Target, elongation factor 1-beta from Candidatus Lokiarchaeota (possibly a single domain of it): MTENKPKKKKGPKTLLGVFEIIPDDMEGLDELMEKIIKPTVEKADGIVETYRVQDIAFGAKKIIARIILKERDGGTQPLEDALMGLEEVQRAECSMVSIIS

Starting binder, a nanobody (VHH): QVQLQESGGGLVQAGGSLRLSCAASGSITRPIVMGWYRQAPGKQRELVAAITRKGSAKYANSVKGRFTISRDNAANTVYLQMNSLKPEDTAVYYCNVFASVGGRRPGLYWGQGTQVTVSS

Backbone model:
């Protein structure tokens, strides 16, 4: 069993980021995800793996999205910034990052 | 703290009306959801009404048709128009907002409360 391995020419690692997204409006979140958030993530060469909506308080909700990215300069911050720039998003932040490959 | 300033409470006869106001100020930015809770003596605090930035409102069943929540986004102020008041509406009414303070992660913030007393 060869082991281990030279680690020279492998490609960029794959990251899983958990993004918490507070929308500007608490209705139409599936449409927001499909028409606004997913395309923004795709323009950043990411993929939304799954997402869920979490109730925070009566009437307030946030989106928890698992987003797959290749390792890059600035980590998850450029995608956080892009999401924060959306008119439909009041807050976006990555709360956890894992290397999954 | 003076970041949530409630007003409009008081004593009123059954069948009467009151209008509550709550202005969010200081480092509270862009309230996402604003609302009103109430707590009568010996009872748990309960939601009365909540309203989103675009005006979608939710109400407790006990106040539907009698209370109207509204907000002024430019003034970061939420209102509760309370009509056809009943003695069981007697409580301390608390303003509540879900908002960022100083650019930090959004959280829940509460006012100090205003007493509403409805006499029979």

Numbering is sequential along each chain, not an antibody scheme, and residues belong to the nanobody unless marked as the target's. All structures and binding outcomes here are computational estimates, and none has been measured.

The site combines an acidic target loop (Asp24 to Glu27), a hydrophobic target patch (Ile22, and Ile56 to Ala60) and a polar target strand (Gln90, Arg91, Glu93). In the starting model, CDR2 faces the acidic loop, CDR1 meets the strand and patch, and CDR3 spans those same two regions. Each trial mutates the reference, meaning the best design so far, and is compared with it.

## Trial 1: positions 32, 54 and 108

Basically, changing Ile32 to Asn, Lys54 to Ser and Leu108 to Phe pushes predicted binding upward. In CDR1, Ile32 rests against target Ile22 and Gln90, whereas Asn hydrogen-bonds to Gln90 and to the target backbone at Pro23 and Asp24. In CDR2, Lys54 only grazes target Asp25, while the shorter Ser hydrogen-bonds to it through side chain and backbone. In CDR3, the larger Phe108 extends leucine's contact with target Ala57 across Ile56, Phe58 and Ala60, though Phe98 loses Ile56.

Each new side chain appears to suit its surroundings, but the credit cannot be divided. All three enter the reference.

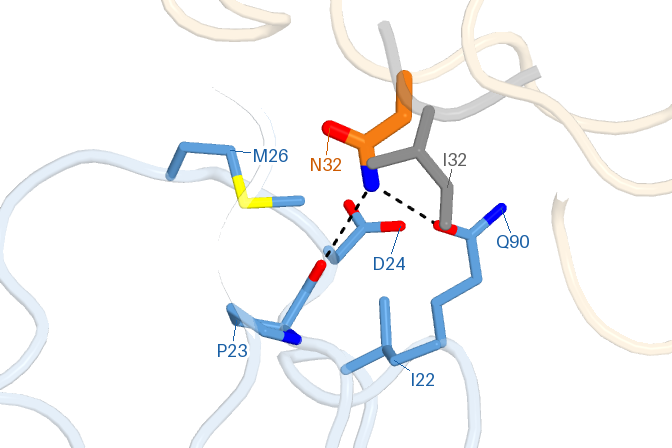
Ile32 to Asn near target Ile22, Pro23, Asp24 and Gln90, with the old side chain gray, the new one orange and target residues blue. These views use one predicted model apiece and draw its polar contacts as dashes; the text follows the consensus of the predictions, so the two can differ.

## Trial 2: positions 52 and 53

Given Thr52 to Asn and Arg53 to Tyr, the variant is expected to fall far short of the reference in binding. In the reference, CDR2's Thr52 lies against target Glu27, and Arg53 forms a salt bridge with target Asp24 and a backbone hydrogen bond to Asp25. The variant has no reliable pose. Removing a positive charge from beside the acidic loop is a plausible cause, though either mutation could contribute.

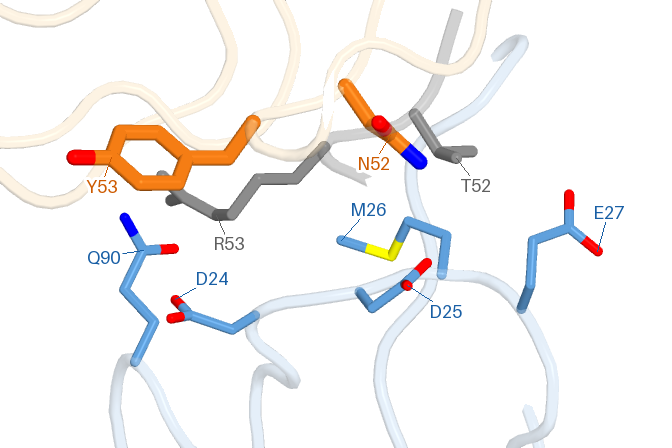
Thr52 to Asn and Arg53 to Tyr near target Asp24, Asp25 and Glu27.

## Trial 3: positions 56 and 103

Changing Ser56 to Gly and Gly103 to Asn is a predicted gain for binding. CDR2's position 56 gives up its hydrogen bond to target Glu27, while CDR3's position 103 keeps its backbone bond to target Arg91. Elsewhere, Arg30 settles against target Gln90, and Arg53 leans on target Asp25 but loses a bond to the Asp24 backbone. These contacts do not clearly explain the improvement. Both mutations are carried forward.

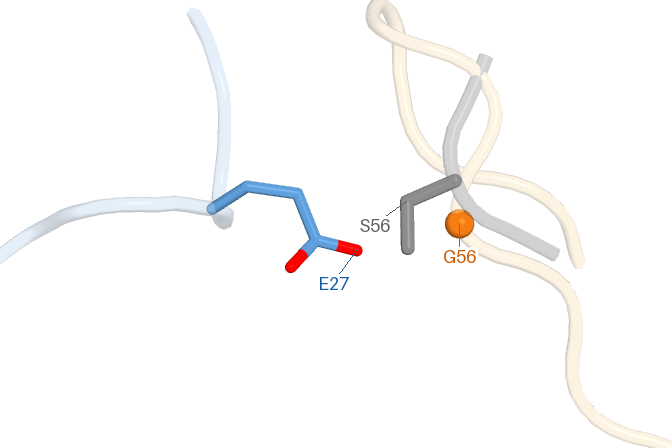
Ser56 to Gly beside target Glu27.

## Trial 4: positions 53 and 96

Mutating Arg53 to Phe and Asn96 to Phe pushes predicted binding sharply downward, and the complex cannot be modelled with confidence. An aromatic ring cannot replace Arg53's salt bridge to target Asp24. Asn96, at the base of CDR3, only brushes target Phe58, and the effect of enlarging it cannot be separated out.

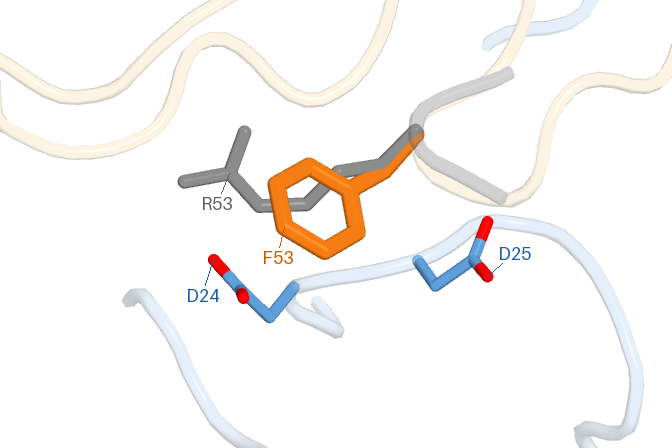
Arg53 to Phe near target Asp24 and Asp25.

## Trial 5: positions 30, 105 and 108

With Arg30 to Gln, Arg105 to Glu and Phe108 to Thr, expected binding falls well below the reference. No dependable pose emerges. CDR1's Arg30 normally pairs with target Asp24 and hydrogen-bonds to the target backbone at Glu87 and Val89, and Gln lacks its charge and reach. In CDR3, Glu105 would repel target Glu93, the arginine's partner, and Thr108 would cover less of the hydrophobic patch. Any of these could matter.

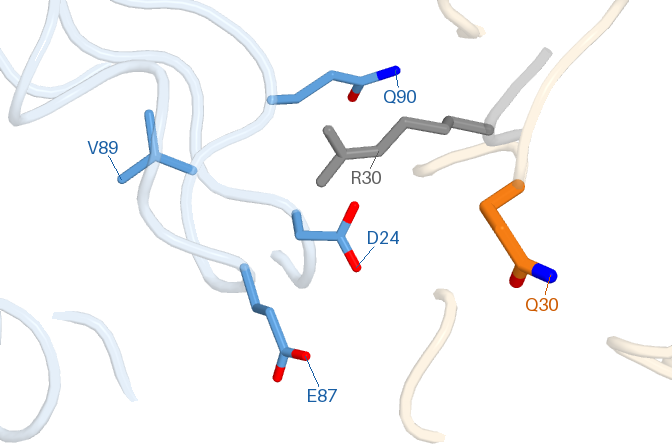
Arg30 to Gln, laid onto the reference pose, near target Asp24, Glu87, Val89 and Gln90.

## Trial 6: positions 32, 104 and 105

Together, Asn32 to Phe, Arg104 to Glu and Arg105 to Tyr are a large predicted loss for binding, leaving the pose uncertain. Phe cannot make Asn32's side-chain hydrogen bonds, and Tyr105 cannot form the salt bridge to target Glu93. CDR3's Arg104 hardly meets target Arg91, but Glu there adds negative charge near a largely acidic site.

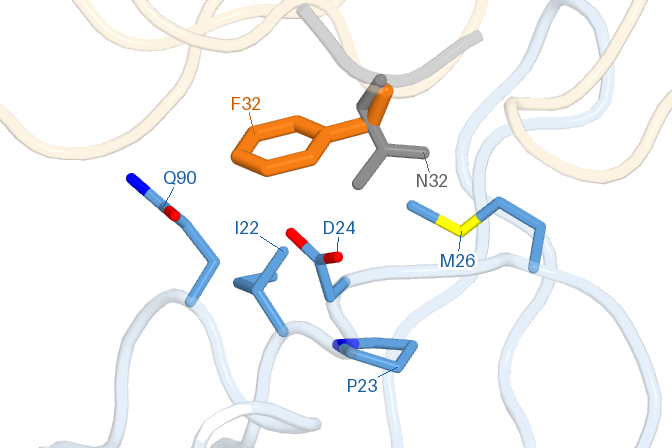
Asn32 to Phe near target Pro23, Asp24 and Gln90.

## Trial 7: position 53

Basically, Arg53 to Trp sends modelled binding steeply downward. This lone mutation is enough to leave the binder without a credible pose. Trp offers ample surface for contact with target Asp24 and Asp25 but no positive charge, which suggests that this position needs the salt bridge more than it needs bulk.

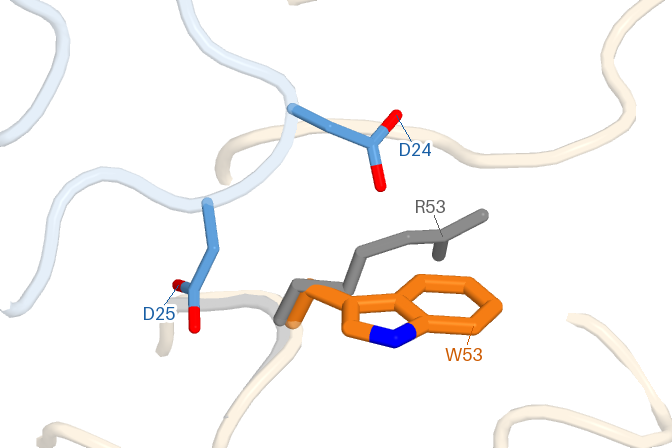
Arg53 to Trp, laid onto the reference pose, near target Asp24 and Asp25.

## Trial 8: positions 30, 32 and 52

Given Arg30 to Val, Asn32 to Trp and Thr52 to Arg, the variant is expected to bind far less well than the reference. Its placement is unresolved. Val30 and Trp32 remove CDR1's polar links around target Asp24. Arg52 could in principle pair with target Glu27, which Thr52 hydrogen-bonds to, but it may be too large, and any benefit is hidden in this combination.

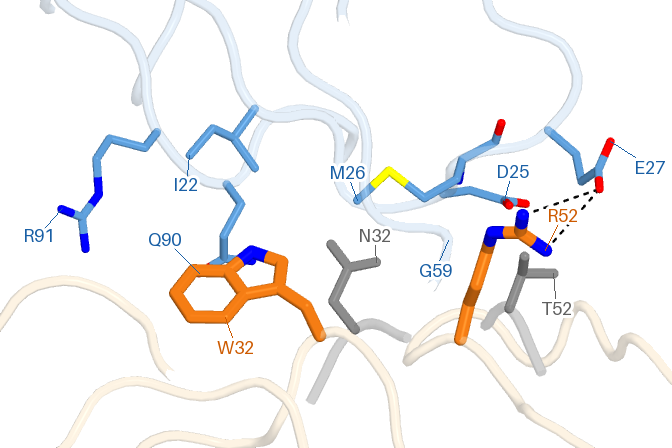
Asn32 to Trp and Thr52 to Arg near target Ile22, Met26, Glu27 and Gln90.

## Trial 9: position 104

Arg104 to Gly is predicted to be roughly binding-neutral. Both residues make only glancing contact with target Arg91, so this CDR3 side chain appears dispensable, even though it is positively charged. The reference keeps Arg104.

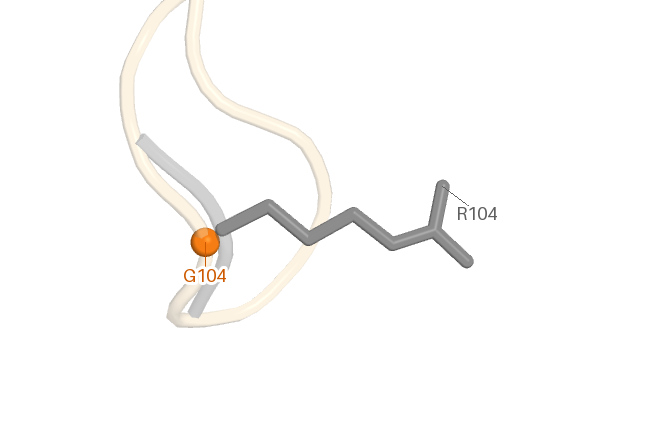
Arg104 to Gly, with no target residue close enough to be drawn.

## Trial 10: position 52

Thr52 to His drives predicted binding far downward, with no trustworthy pose. The compact threonine sits against target Glu27 and hydrogen-bonds to it. His is polar too, but its ring probably fits poorly here. The Asn and Arg variants are consistent with a need for threonine's shape, although both carry other mutations.

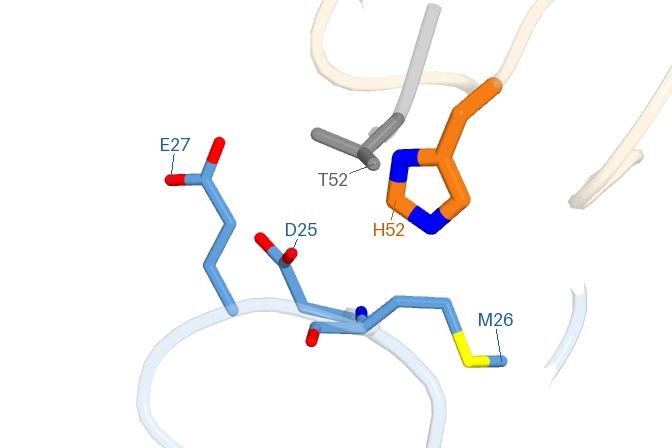
Thr52 to His near target Asp25, Met26 and Glu27.

## Trial 11: positions 54 and 98

With Ser54 to Asp and Phe98 to Leu, the variant is expected to trail the reference by a wide margin in binding. The model finds no convincing arrangement. Asp54 would put a negative charge where Ser hydrogen-bonds to target Asp25. In CDR3, Leu98 would fill less of the space that Phe occupies among target Ile22, Met26 and Ala60. Either could account for the loss.

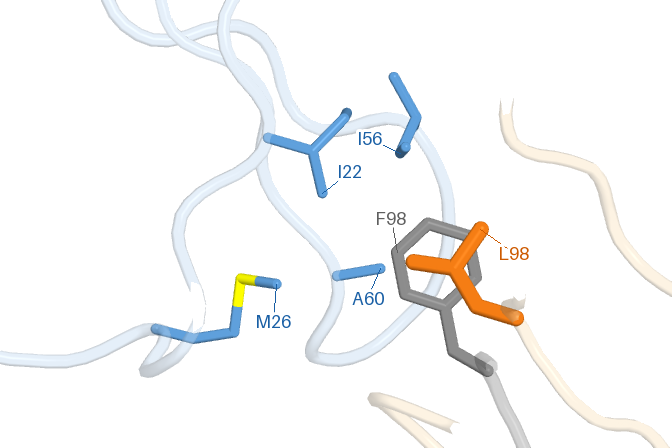
Phe98 to Leu near target Ile22, Met26, Ile56 and Ala60.

## Trial 12: positions 32, 54 and 108

Changing Asn32 to Ile, Ser54 to Lys and Phe108 to Glu is a heavy predicted loss for binding. Ile32 touches target Gln90 but loses asparagine's hydrogen bonds, and Lys54 has no lasting contact. Glu108, a charged group facing the hydrophobic patch, only skims target Ala57. Arg30 and Thr52 also lose contacts. The first two mutations restore starting residues, so the result agrees with trial 1 without singling out a position.

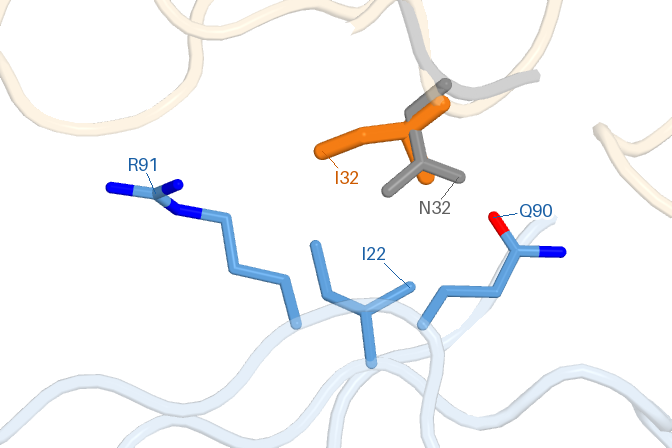
Asn32 to Ile near target Ile22, Gln90 and Arg91, with the old binder laid onto the new pose.

## Trial 13: positions 53 and 99

Basically, Arg53 to Ser with Ala99 to Arg pushes expected binding far downward, and no firm pose remains. Ser is too short and uncharged to replace the bridge to target Asp24. An arginine at CDR3's position 99, where Ala just reaches target Gln90, does not compensate. Small polar and aromatic replacements for Arg53 thus fare alike, again pointing to its charge.

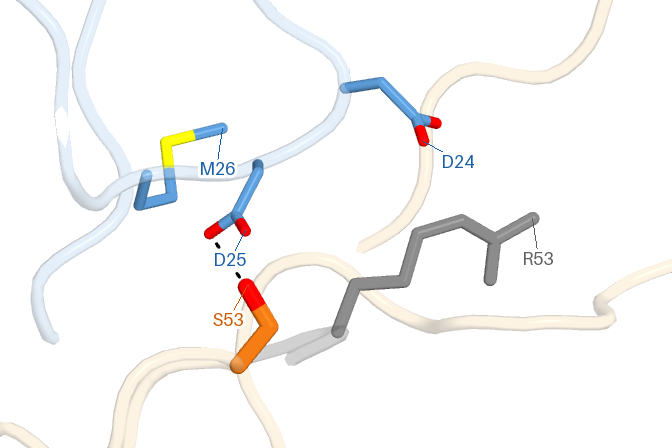
Arg53 to Ser near target Asp24, Asp25 and Met26.

## Trial 14: position 108

Given Phe108 to Pro, the variant is expected to fall far behind the reference in binding. Phe covers target Ile56, Ala57 and Ala60, whereas Pro keeps no consistent contact. New contacts with target Met26 and Glu27 appear elsewhere, while Arg53 no longer lies against target Asp24 and Asp25. The lost hydrophobic cover probably matters, though proline may also distort CDR3.

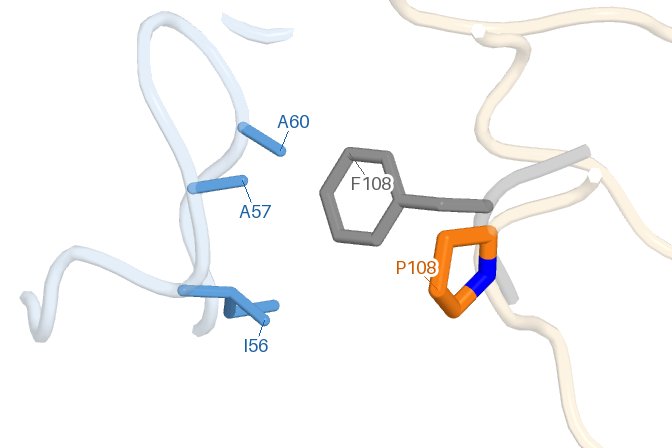
Phe108 to Pro near target Ile56, Ala57 and Ala60.

## Trial 15: position 54

Ser54 to Glu is a major predicted loss for binding, with the pose left in doubt. It replaces the hydroxyl that bonds to target Asp25 with a carboxylate, which the acidic loop probably repels. Charge is unlikely to be the whole story, since the positive Lys makes little contact here. A short hydrogen-bond donor seems the best fit.

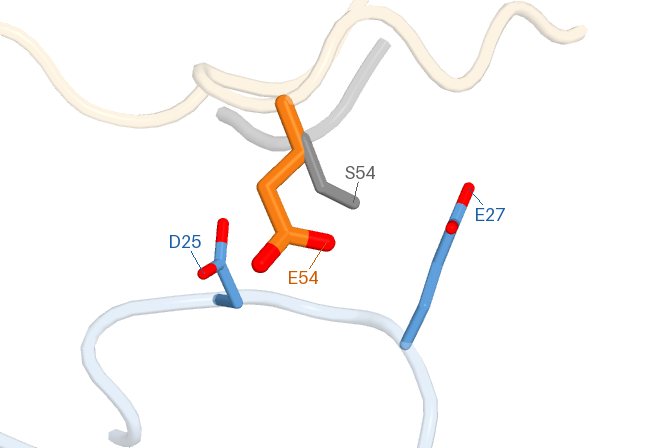
Ser54 to Glu near target Asp25 and Glu27.

## Trial 16: position 30

Arg30 to Ile pulls modelled binding a long way down, and the binder cannot be placed reliably. Ile can provide neither the salt bridge to target Asp24 nor the hydrogen bonds to the target backbone at Glu87 and Val89. With the Gln and Val variants, this single mutation suggests that arginine's long, charged side chain anchors CDR1.

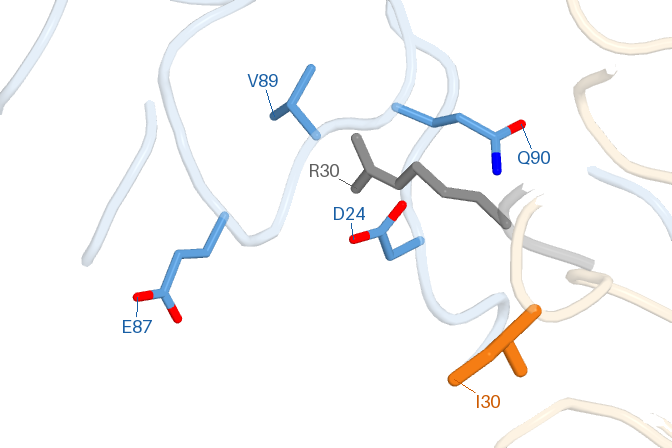
Arg30 to Ile near target Asp24, Glu87, Val89 and Gln90.

## Trial 17: positions 56, 100 and 105

Given Gly56 to Asn, Ser100 to Gly and Arg105 to Ser, the variant is expected to fall short of the reference in binding. Asn56 gains contact with target Glu27, but CDR3's position 100 loses its faint touch on target Gln90, and Ser105 gives up the salt bridge to target Glu93. Arg30 and framework Leu47 also lose contacts. The missing bridge is a likely contributor, though it is not tested alone.

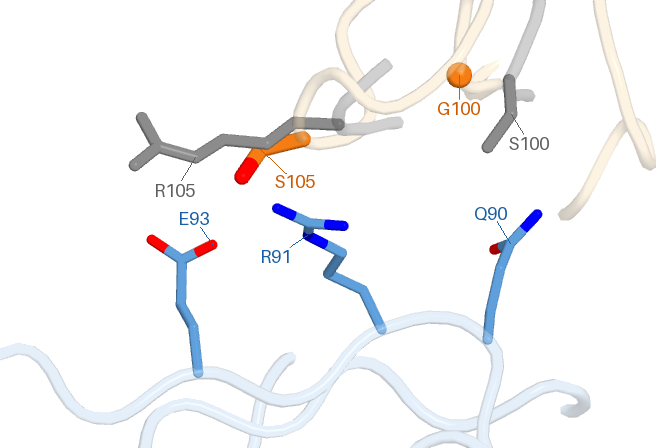
Arg105 to Ser and Ser100 to Gly near target Gln90, Arg91 and Glu93.

## Trial 18: position 105

Arg105 to Lys is essentially binding-neutral in the prediction. Lys keeps the salt bridge to target Glu93, suggesting that a positive charge on a long side chain is sufficient here. The reference keeps Arg105.

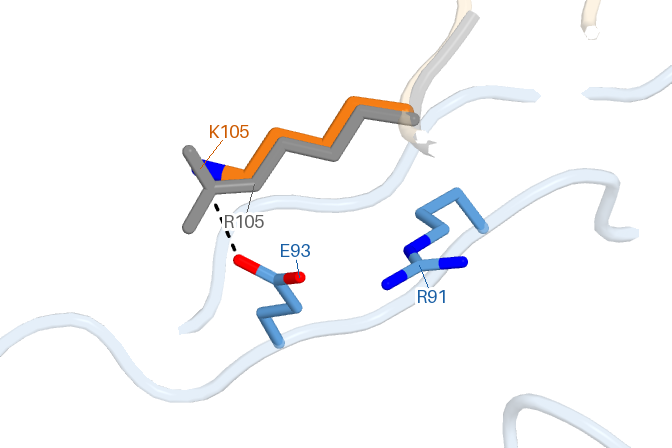
Arg105 to Lys near target Arg91 and Glu93.

## Trial 19: position 33

Basically, Val33 to Ile pushes predicted binding upward. In CDR1, Val rests on target Ala60, and the slightly longer Ile also reaches target Gly59, probably filling the space against the patch more closely. Framework Trp110 gains contact with target Phe58 as Leu47 and Ala50 lose it. Ile33 joins the reference.

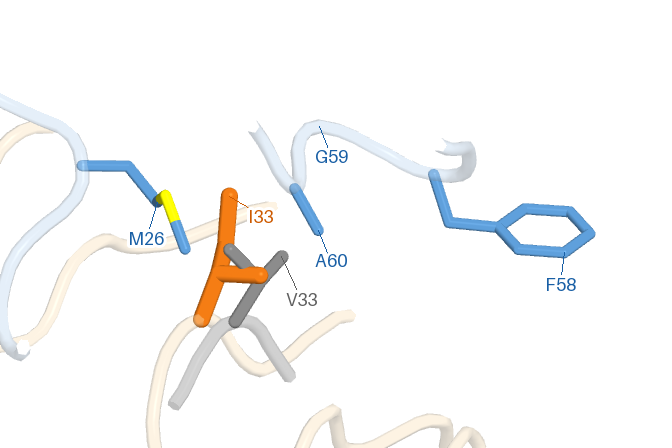
Val33 to Ile near target Met26, Phe58, Gly59 and Ala60.

## The resulting design

The best design is that of trial 19, which has a confidently modelled interface and is predicted to bind far better than the start. It carries Ile32 to Asn, Val33 to Ile, Lys54 to Ser, Ser56 to Gly, Gly103 to Asn and Leu108 to Phe.

Final sequence: QVQLQESGGGLVQAGGSLRLSCAASGSITRPNIMGWYRQAPGKQRELVAAITRSGGAKYANSVKGRFTISRDNAANTVYLQMNSLKPEDTAVYYCNVFASVGNRRPGFYWGQGTQVTVSS

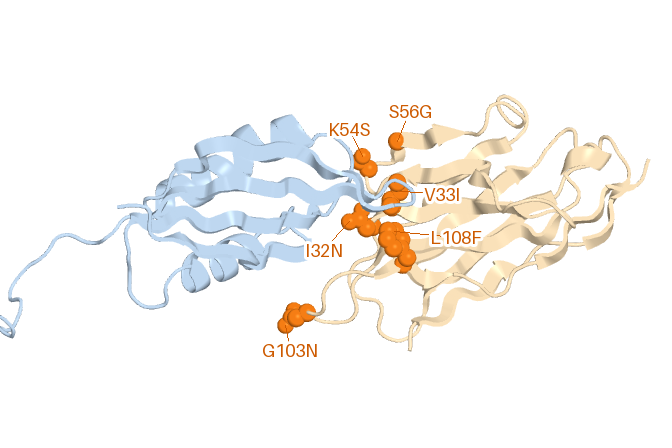
The final complex, with the target pale blue, the binder pale orange and side chains that differ from the start as orange spheres.

## What this target wants

At the target's acidic loop, the predictions favor Arg30 and Arg53 paired with target Asp24, a compact Thr52 against target Glu27, and Ser54 bonding to target Asp25. Each suffers badly when replaced alone. Asn32 links this loop to target Gln90, though its support comes only from combined mutations.

Over the hydrophobic patch, they favor Ile33 and Phe108, alongside Phe98, with framework Tyr37 and Trp110 against target Phe58. Along the strand, Pro106 lies on target Ile22, Gln90 and Arg91, and position 105 takes either Arg or Lys opposite target Glu93. Position 104 tolerates losing its side chain.

The predictions argue against uncharged replacements at 30 and 53, acidic residues at 54, bulky rings at 32 and 52, and proline at 108. Small or charged residues at 108, and loss of the positive charge at 105, also look unfavorable, on the weaker evidence of combined mutations.